# Mutating a minibinder against a YopX domain protein

The target, a YopX protein domain-containing protein from Herelleviridae (possibly just one domain of it): MEFSEAMDALLDGNKVRQIYWWDNYYIMIGSHDHIIDSLGNIYTIDKTDLMLSWELYQSKVTVGTLLSYYGSQYRVVFNKKGKLDIVNTKTWGVFIGDIHMDKIDDTIKSLGMEVINDGSTD

The starting design, a helical binder of 76 residues: SREEIKEELVEILSRLEEDPKDEEAKERLLDIVDEHPEYFPFLASKVKEAREDRKSNPRQWSYILLGVFAWLKALQ

Computed backbone of the complex, before any changes:
Amino acid sequence: MEFSEAMDALLDGNKVRQIYWWDNYYIMIGSHDHIIDSLGNIYTIDKTDLMLSWELYQSKVTVGTLLSYYGSQYRVVFNKKGKLDIVNTKTWGVFIGDIHMDKIDDTIKSLGMEVINDGSTD
Amino acid sequence: SREEIKEELVEILSRLEEDPKDEEAKERLLDIVDEHPEYFPFLASKVKEAREDRKSNPRQWSYILLGVFAWLKALQ
């Protein structure tokens, strides 16, 4: 999508990114009506934003995603409430539960969990 | 030669259009720009920052990418 469409999506509460950006870098509207990046820093629009193509940022984390954290393996699963739980794959104990789907990426990032199974080997 | 560089850059951009996550293609684009300051005098100076800033704010990468597009367009 072009810049104007990306800004419409941004203002609608979506995360957006330039299609050729490396890694999982994106921007969104912060709580103080600033544009912030995926690291929480203020993002200022410049010429490259106007000239390059954009896309919606889609979470790589889905149901069935495997995570690593301090030598243990976890899996993202649905619970009966329709929210997400992060469960230990050996004990099936809930490490963190009742996570909204739109908060799962932030939760994983804030804890420093590593995604193991994201399809990157393909 | 300039023709060989043009052809390689067109191929790299085609790879990126098919798979925007192709990190090898991105690294190769940066290598070409860095190796040929005679064709990319202003872009070559940005390559170091583009490699270092890729995770925090990829602005130098975006400038280099636009510069490569403009360079190829000028050769039409």

The target site is mostly loops. It includes an aromatic stretch of Tyr20, Trp21 and Trp22, the acidic residues Asp23, Asp46 and Glu55, and a helix bearing Lys47, Thr48 and Met51. All structures here are computed models, and the binding outcomes are predictions drawn from them, not measurements. Each candidate is made from, and compared with, the working design, meaning the best so far.

## E17W/R54L

Is E17W/R54L a predicted improvement or a regression in binding?

A regression. Glu17 in binder helix 1 and Arg54 in helix 3 trade their charges for hydrophobic side chains. Neither the starting design nor this candidate has a reliable position on the target, so contacts cannot explain the difference.

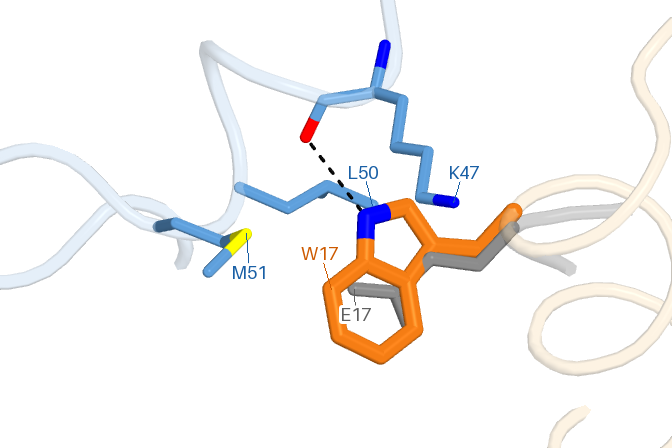
E17W with target Lys47, Leu50 and Met51, the old binder overlaid on the new pose (old side chain gray, new orange, target blue). Only one of the repeated predictions is pictured each time, with dashes for its possible hydrogen bonds; some don't hold up in repeat predictions, and the text doesn't count them.

## K26I/W61S

Does K26I/W61S tend to improve or spoil modelled binding?

It tends to spoil it. Binder helix 2 loses a positive charge, and helix 4 swaps a large indole ring for a small hydroxyl. The pose is uncertain before and after.

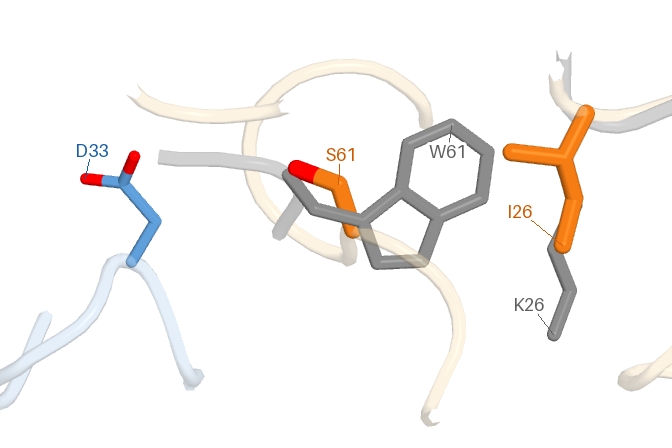
K26I/W61S in overlay, with target Asp33.

## R59K/S62A

Is predicted binding enhanced by R59K/S62A?

No, it is diminished. These are mild mutations in binder helix 4, keeping the charge at position 59 and removing the hydroxyl at 62. No trustworthy interface emerges to show which matters.

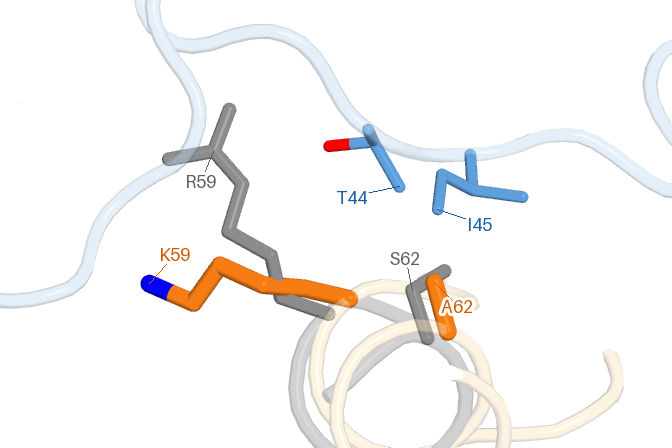
R59K/S62A in overlay, with target Thr44 and Ile45.

## K21Y/P58V

How does K21Y/P58V affect the modelled bound state?

It is destabilised. A binder loop lysine becomes aromatic, and a rigid proline in helix 4 becomes a branched valine. The binder's placement remains unresolved, as does the cause.

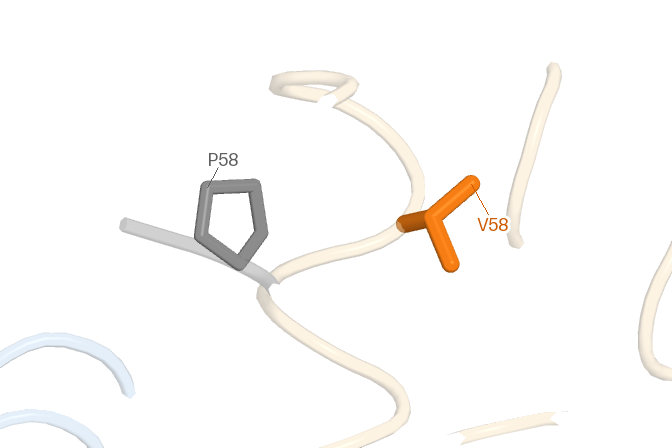
P58V in overlay, with no target residue near enough to draw.

## K55M/R59P

Would K55M/R59P be expected to outcompete the working design?

No, plausibly it would lose. Binder helices 3 and 4 each give up a positive charge, and proline also constrains the backbone. There are no dependable contacts to interpret.

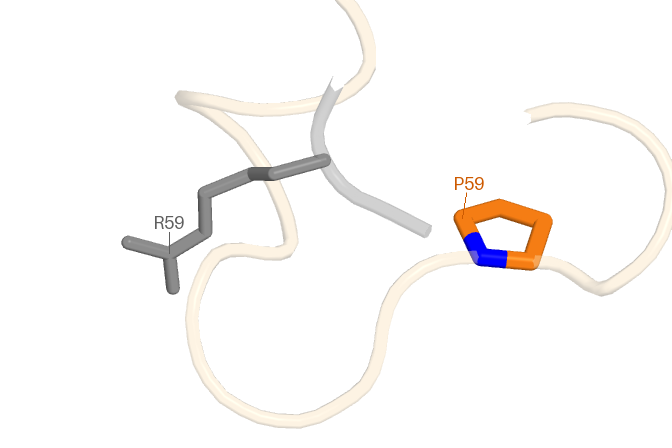
R59P in overlay, with no target residue in drawing range.

## K21E/R54M

Is K21E/R54M harmful or helpful to predicted binding?

Harmful, apparently. The charge at binder loop position 21 reverses, and Arg54 in helix 3 becomes neutral. A more negative binder might suit this acidic site less well, but without a settled pose that is conjecture.

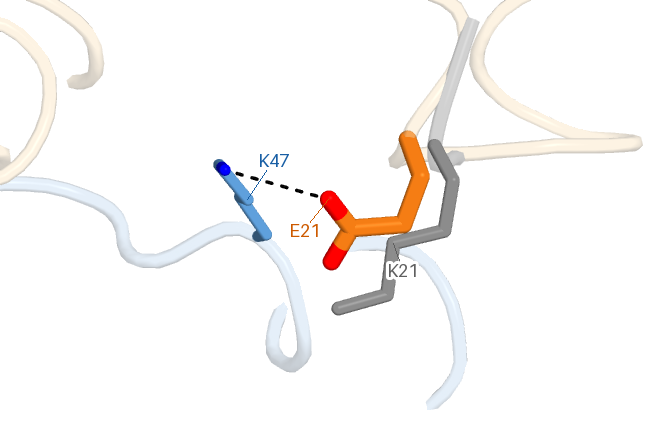
K21E in overlay, with target Lys47.

## R59F/F69Q

Is R59F/F69Q an improvement or a regression in computed binding?

A regression. Binder helix 4 replaces a charge with an aromatic ring near its start and a ring with a polar amide further along. Where either would meet the target is unclear.

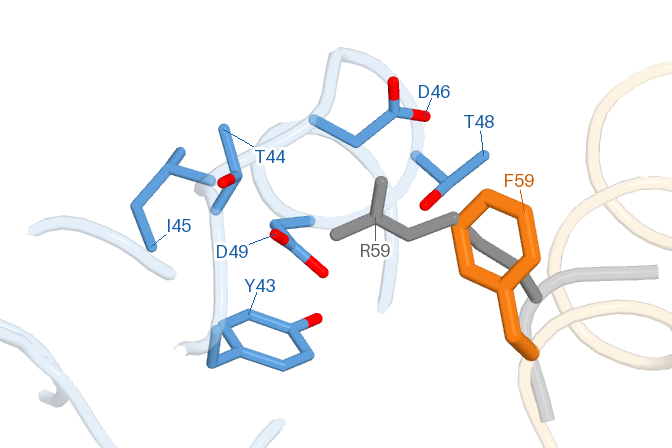
R59F with target Tyr43, Thr44, Ile45, Asp46, Thr48 and Asp49.

## P20W/S62Y

Is P20W/S62Y predicted to improve or spoil binding?

To spoil it. Bulky aromatics replace the binder's loop Pro20 and helix 4 Ser62. Such rings offer more surface to bury but need room, and no convincing fit appears.

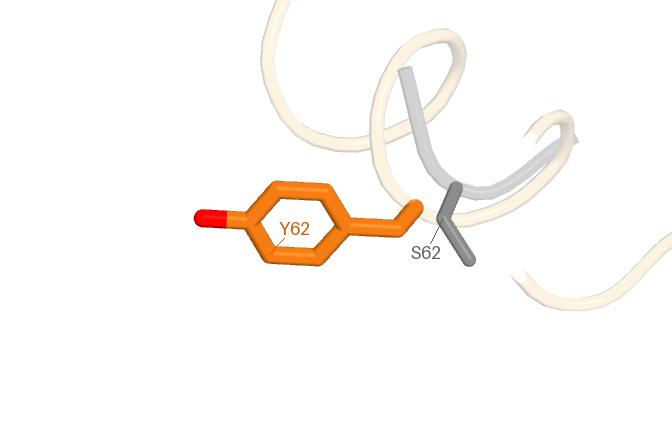
S62Y in overlay, with no target residue close enough to show.

## E23D/L65P

Does E23D/L65P enhance modelled binding?

No, it diminishes it. An acidic side chain in binder helix 2 shortens, and proline enters the middle of helix 4. Lacking a backbone amide hydrogen, proline may distort that helix, though the uncertain pose leaves the cause open.

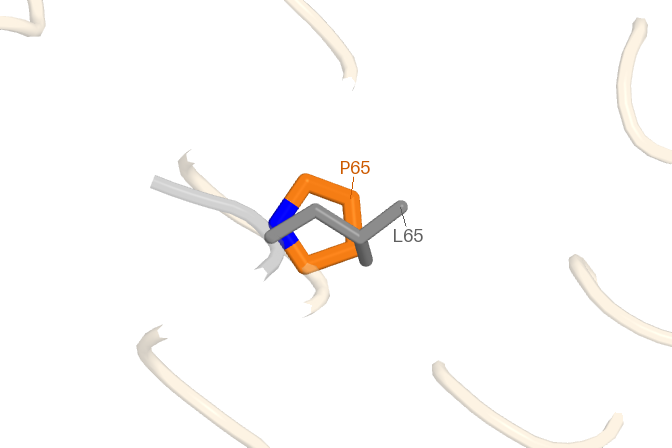
L65P in overlay, with no target residue near enough to draw.

## E7R/L65R

What impact does E7R/L65R have on the computed bound state?

It destabilises it. Arginine reverses a charge in binder helix 1 and replaces a hydrophobic leucine in helix 4. Despite the target's acidic residues, this added positive charge yields no well-defined complex.

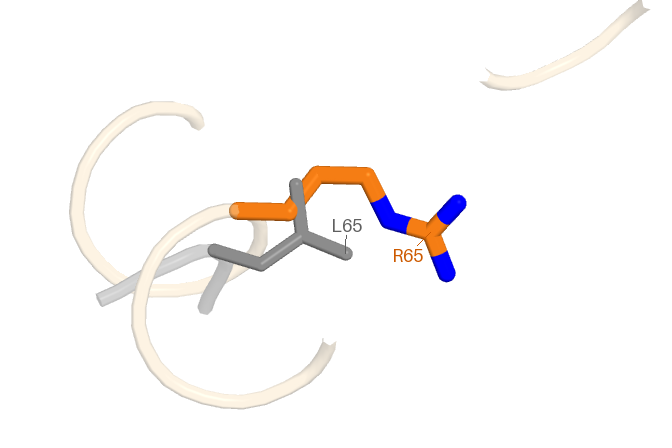
L65R in overlay, with no target residue in drawing range.

## R59Q/W61I

Would R59Q/W61I be predicted to beat the working design to the target?

No, it would plausibly lose. Binder helix 4 gives up a charge and an indole ring, and its placement stays doubtful. Both candidates that replace Trp61 fare worse, hinting that the ring is useful, but each carries a second mutation. The starting design remains the working design.

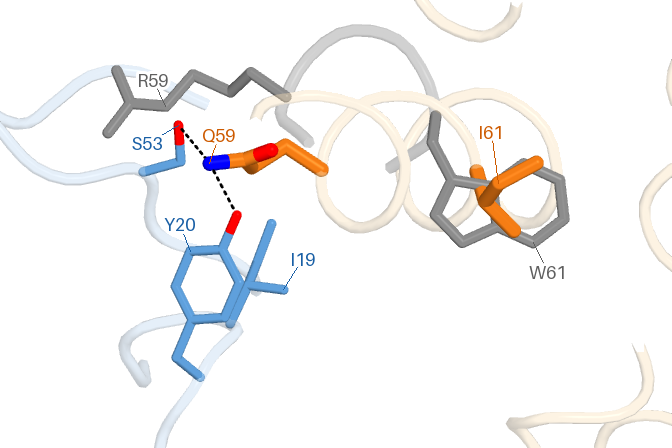
R59Q/W61I in overlay, with target Ile19, Tyr20 and Ser53.

## K55A/A70E

Is K55A/A70E harmful or helpful in the predictions?

Very helpful, apparently. The binder, previously without a reliable position, now settles on the target. Ala55 in binder helix 3 rests against target Asp23, while Glu70 in helix 4 forms a salt bridge with target Lys47.

That charge pair may anchor helix 4, and the small alanine may let helix 3 approach more closely than a long lysine does. Because the mutations arrive together, neither can take the credit alone. Both enter the working design.

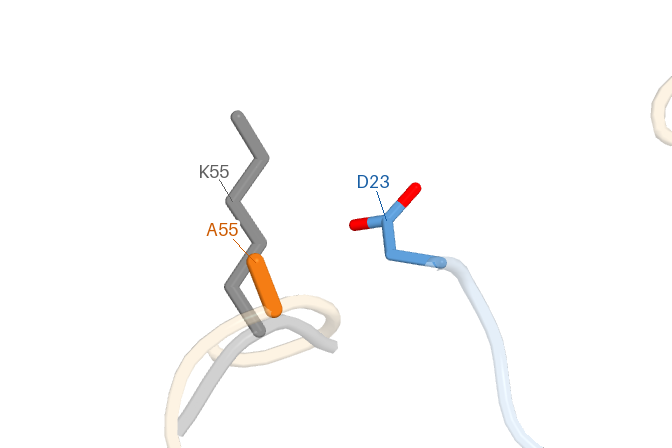
K55A with target Asp23.

## R54F/S56P

For predicted binding, is R54F/S56P an improvement or a regression?

A large regression. In the working design, binder Arg54 lies against target Trp22, and Ser56 only grazes target Tyr25, Asp37 and Leu39. With these helix 3 mutations, the binder no longer has a credible pose.

Arginine's long chain and flat, charged tip suit a tryptophan ring, and phenylalanine may not reproduce that fit. Proline could also disturb the helix. Either might be responsible, and neither is kept.

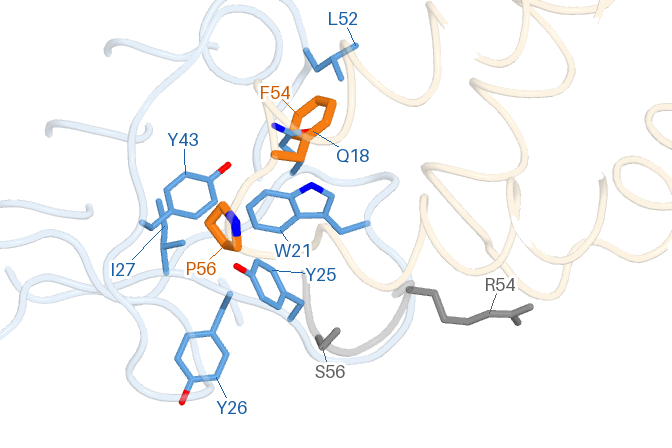
R54F/S56P laid onto the earlier pose, with target residues including Gln18, Trp21, Tyr25 and Tyr43.

## R59K/F69M

Does R59K/F69M tend to improve or spoil computed binding?

It improves it greatly. In binder helix 4, Lys59 keeps the arginine's salt bridge with target Asp46, its hydrogen bond to the Thr44 backbone and its packing against Tyr43, losing only the packing against Asp46. Met69 meets target Leu52, as Phe69 does.

The new contacts lie elsewhere, in a binder loop: Pro20 now sits against target Ile19, and Lys21 forms a salt bridge with target Glu55. Perhaps flexible methionine and slimmer lysine let the whole binder seat differently. The earlier R59K/S62A candidate fares worse, so lysine is no guarantee of a gain, and the separate contributions are unknown. Both mutations join the working design.

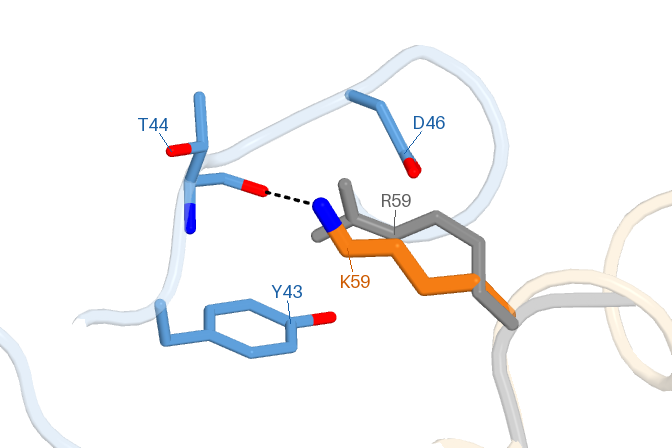
R59K with target Tyr43, Thr44 and Asp46.

## E27N/Y63S

Is binding expected to be enhanced by E27N/Y63S?

No, it is essentially unaltered. Binder Glu27 in helix 2 packs against target Trp22, and Tyr63 in helix 4 against target Thr48. The smaller Asn27 and Ser63 hardly reach those partners, which suggests that the original contacts contribute little. The working design stays as it is.

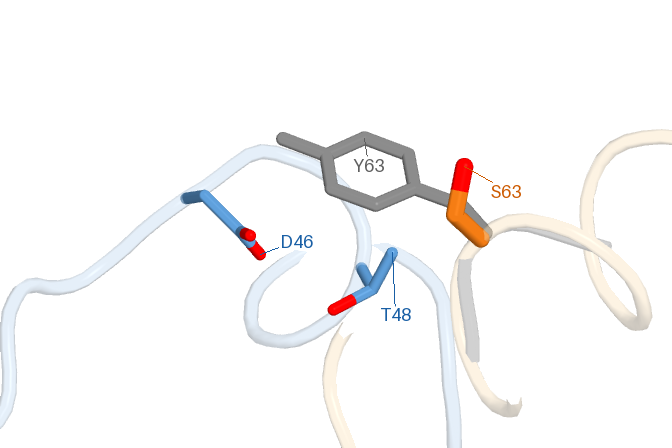
Y63S with target Asp46 and Thr48.

## E23F/Y63H

How would E23F/Y63H affect the modelled bound state?

It would destabilise it. Binder Glu23 in helix 2 leans on target Trp22, although it lies near the like charge of target Asp23. Phe23 removes that repulsion but finds no lasting contact. In helix 4, His63 keeps the tyrosine's packing against target Thr48 and adds a hydrogen bond to target Asp46.

Since position 63 appears to tolerate serine, lost packing at 23 is a plausible cause, though histidine cannot be ruled out. Neither mutation is carried forward.

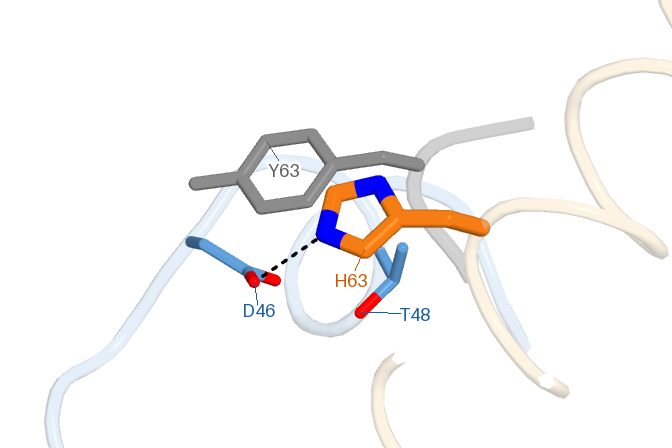
Y63H with target Asp46 and Thr48.

## What does this target want from a binder?

The best design overall carries K55A/R59K/F69M/A70E: SREEIKEELVEILSRLEEDPKDEEAKERLLDIVDEHPEYFPFLASKVKEAREDRASNPKQWSYILLGVMEWLKALQ

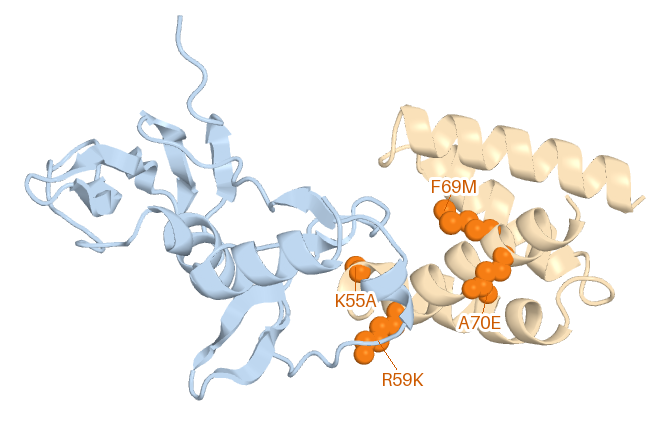
The final complex, with the target pale blue, the binder pale orange and the side chains of K55A/R59K/F69M/A70E as orange spheres.

This design is predicted to bind far better than the start, with moderate confidence in its interface. Much of that interface belongs to binder helix 4, where the predictions favor complementary charges: a positive side chain at 59 for target Asp46 and a negative one at 70 for target Lys47. Between them, hydrophobic Leu65, Leu66 and Met69 cover target Tyr20, Met51 and Leu52 respectively, and small, polar Ser62 hydrogen-bonds to target Gln18 and Trp21.

At the target's aromatic loop, the predictions favor side chains that both pack and donate hydrogen bonds. Binder Trp61 and Lys26 bond to the loop's backbone and lie against target Trp22, which binder Glu23 and Arg54 also flank. Binder Leu16, Pro20 and Pro58 add nonpolar packing, and positive Lys21 reaches target Glu55. Alanine is retained at binder position 55, although it is not among the final contacts, while 27 and 63 seem to accept smaller residues.

The predictions disfavor candidates that put new prolines in helices 3 or 4, or replace binder Lys21, Glu23, Arg54, Trp61, Ser62 or Leu65. These cautions are tentative, because every mutation comes paired with another and many are tried before the binder has a reliable pose.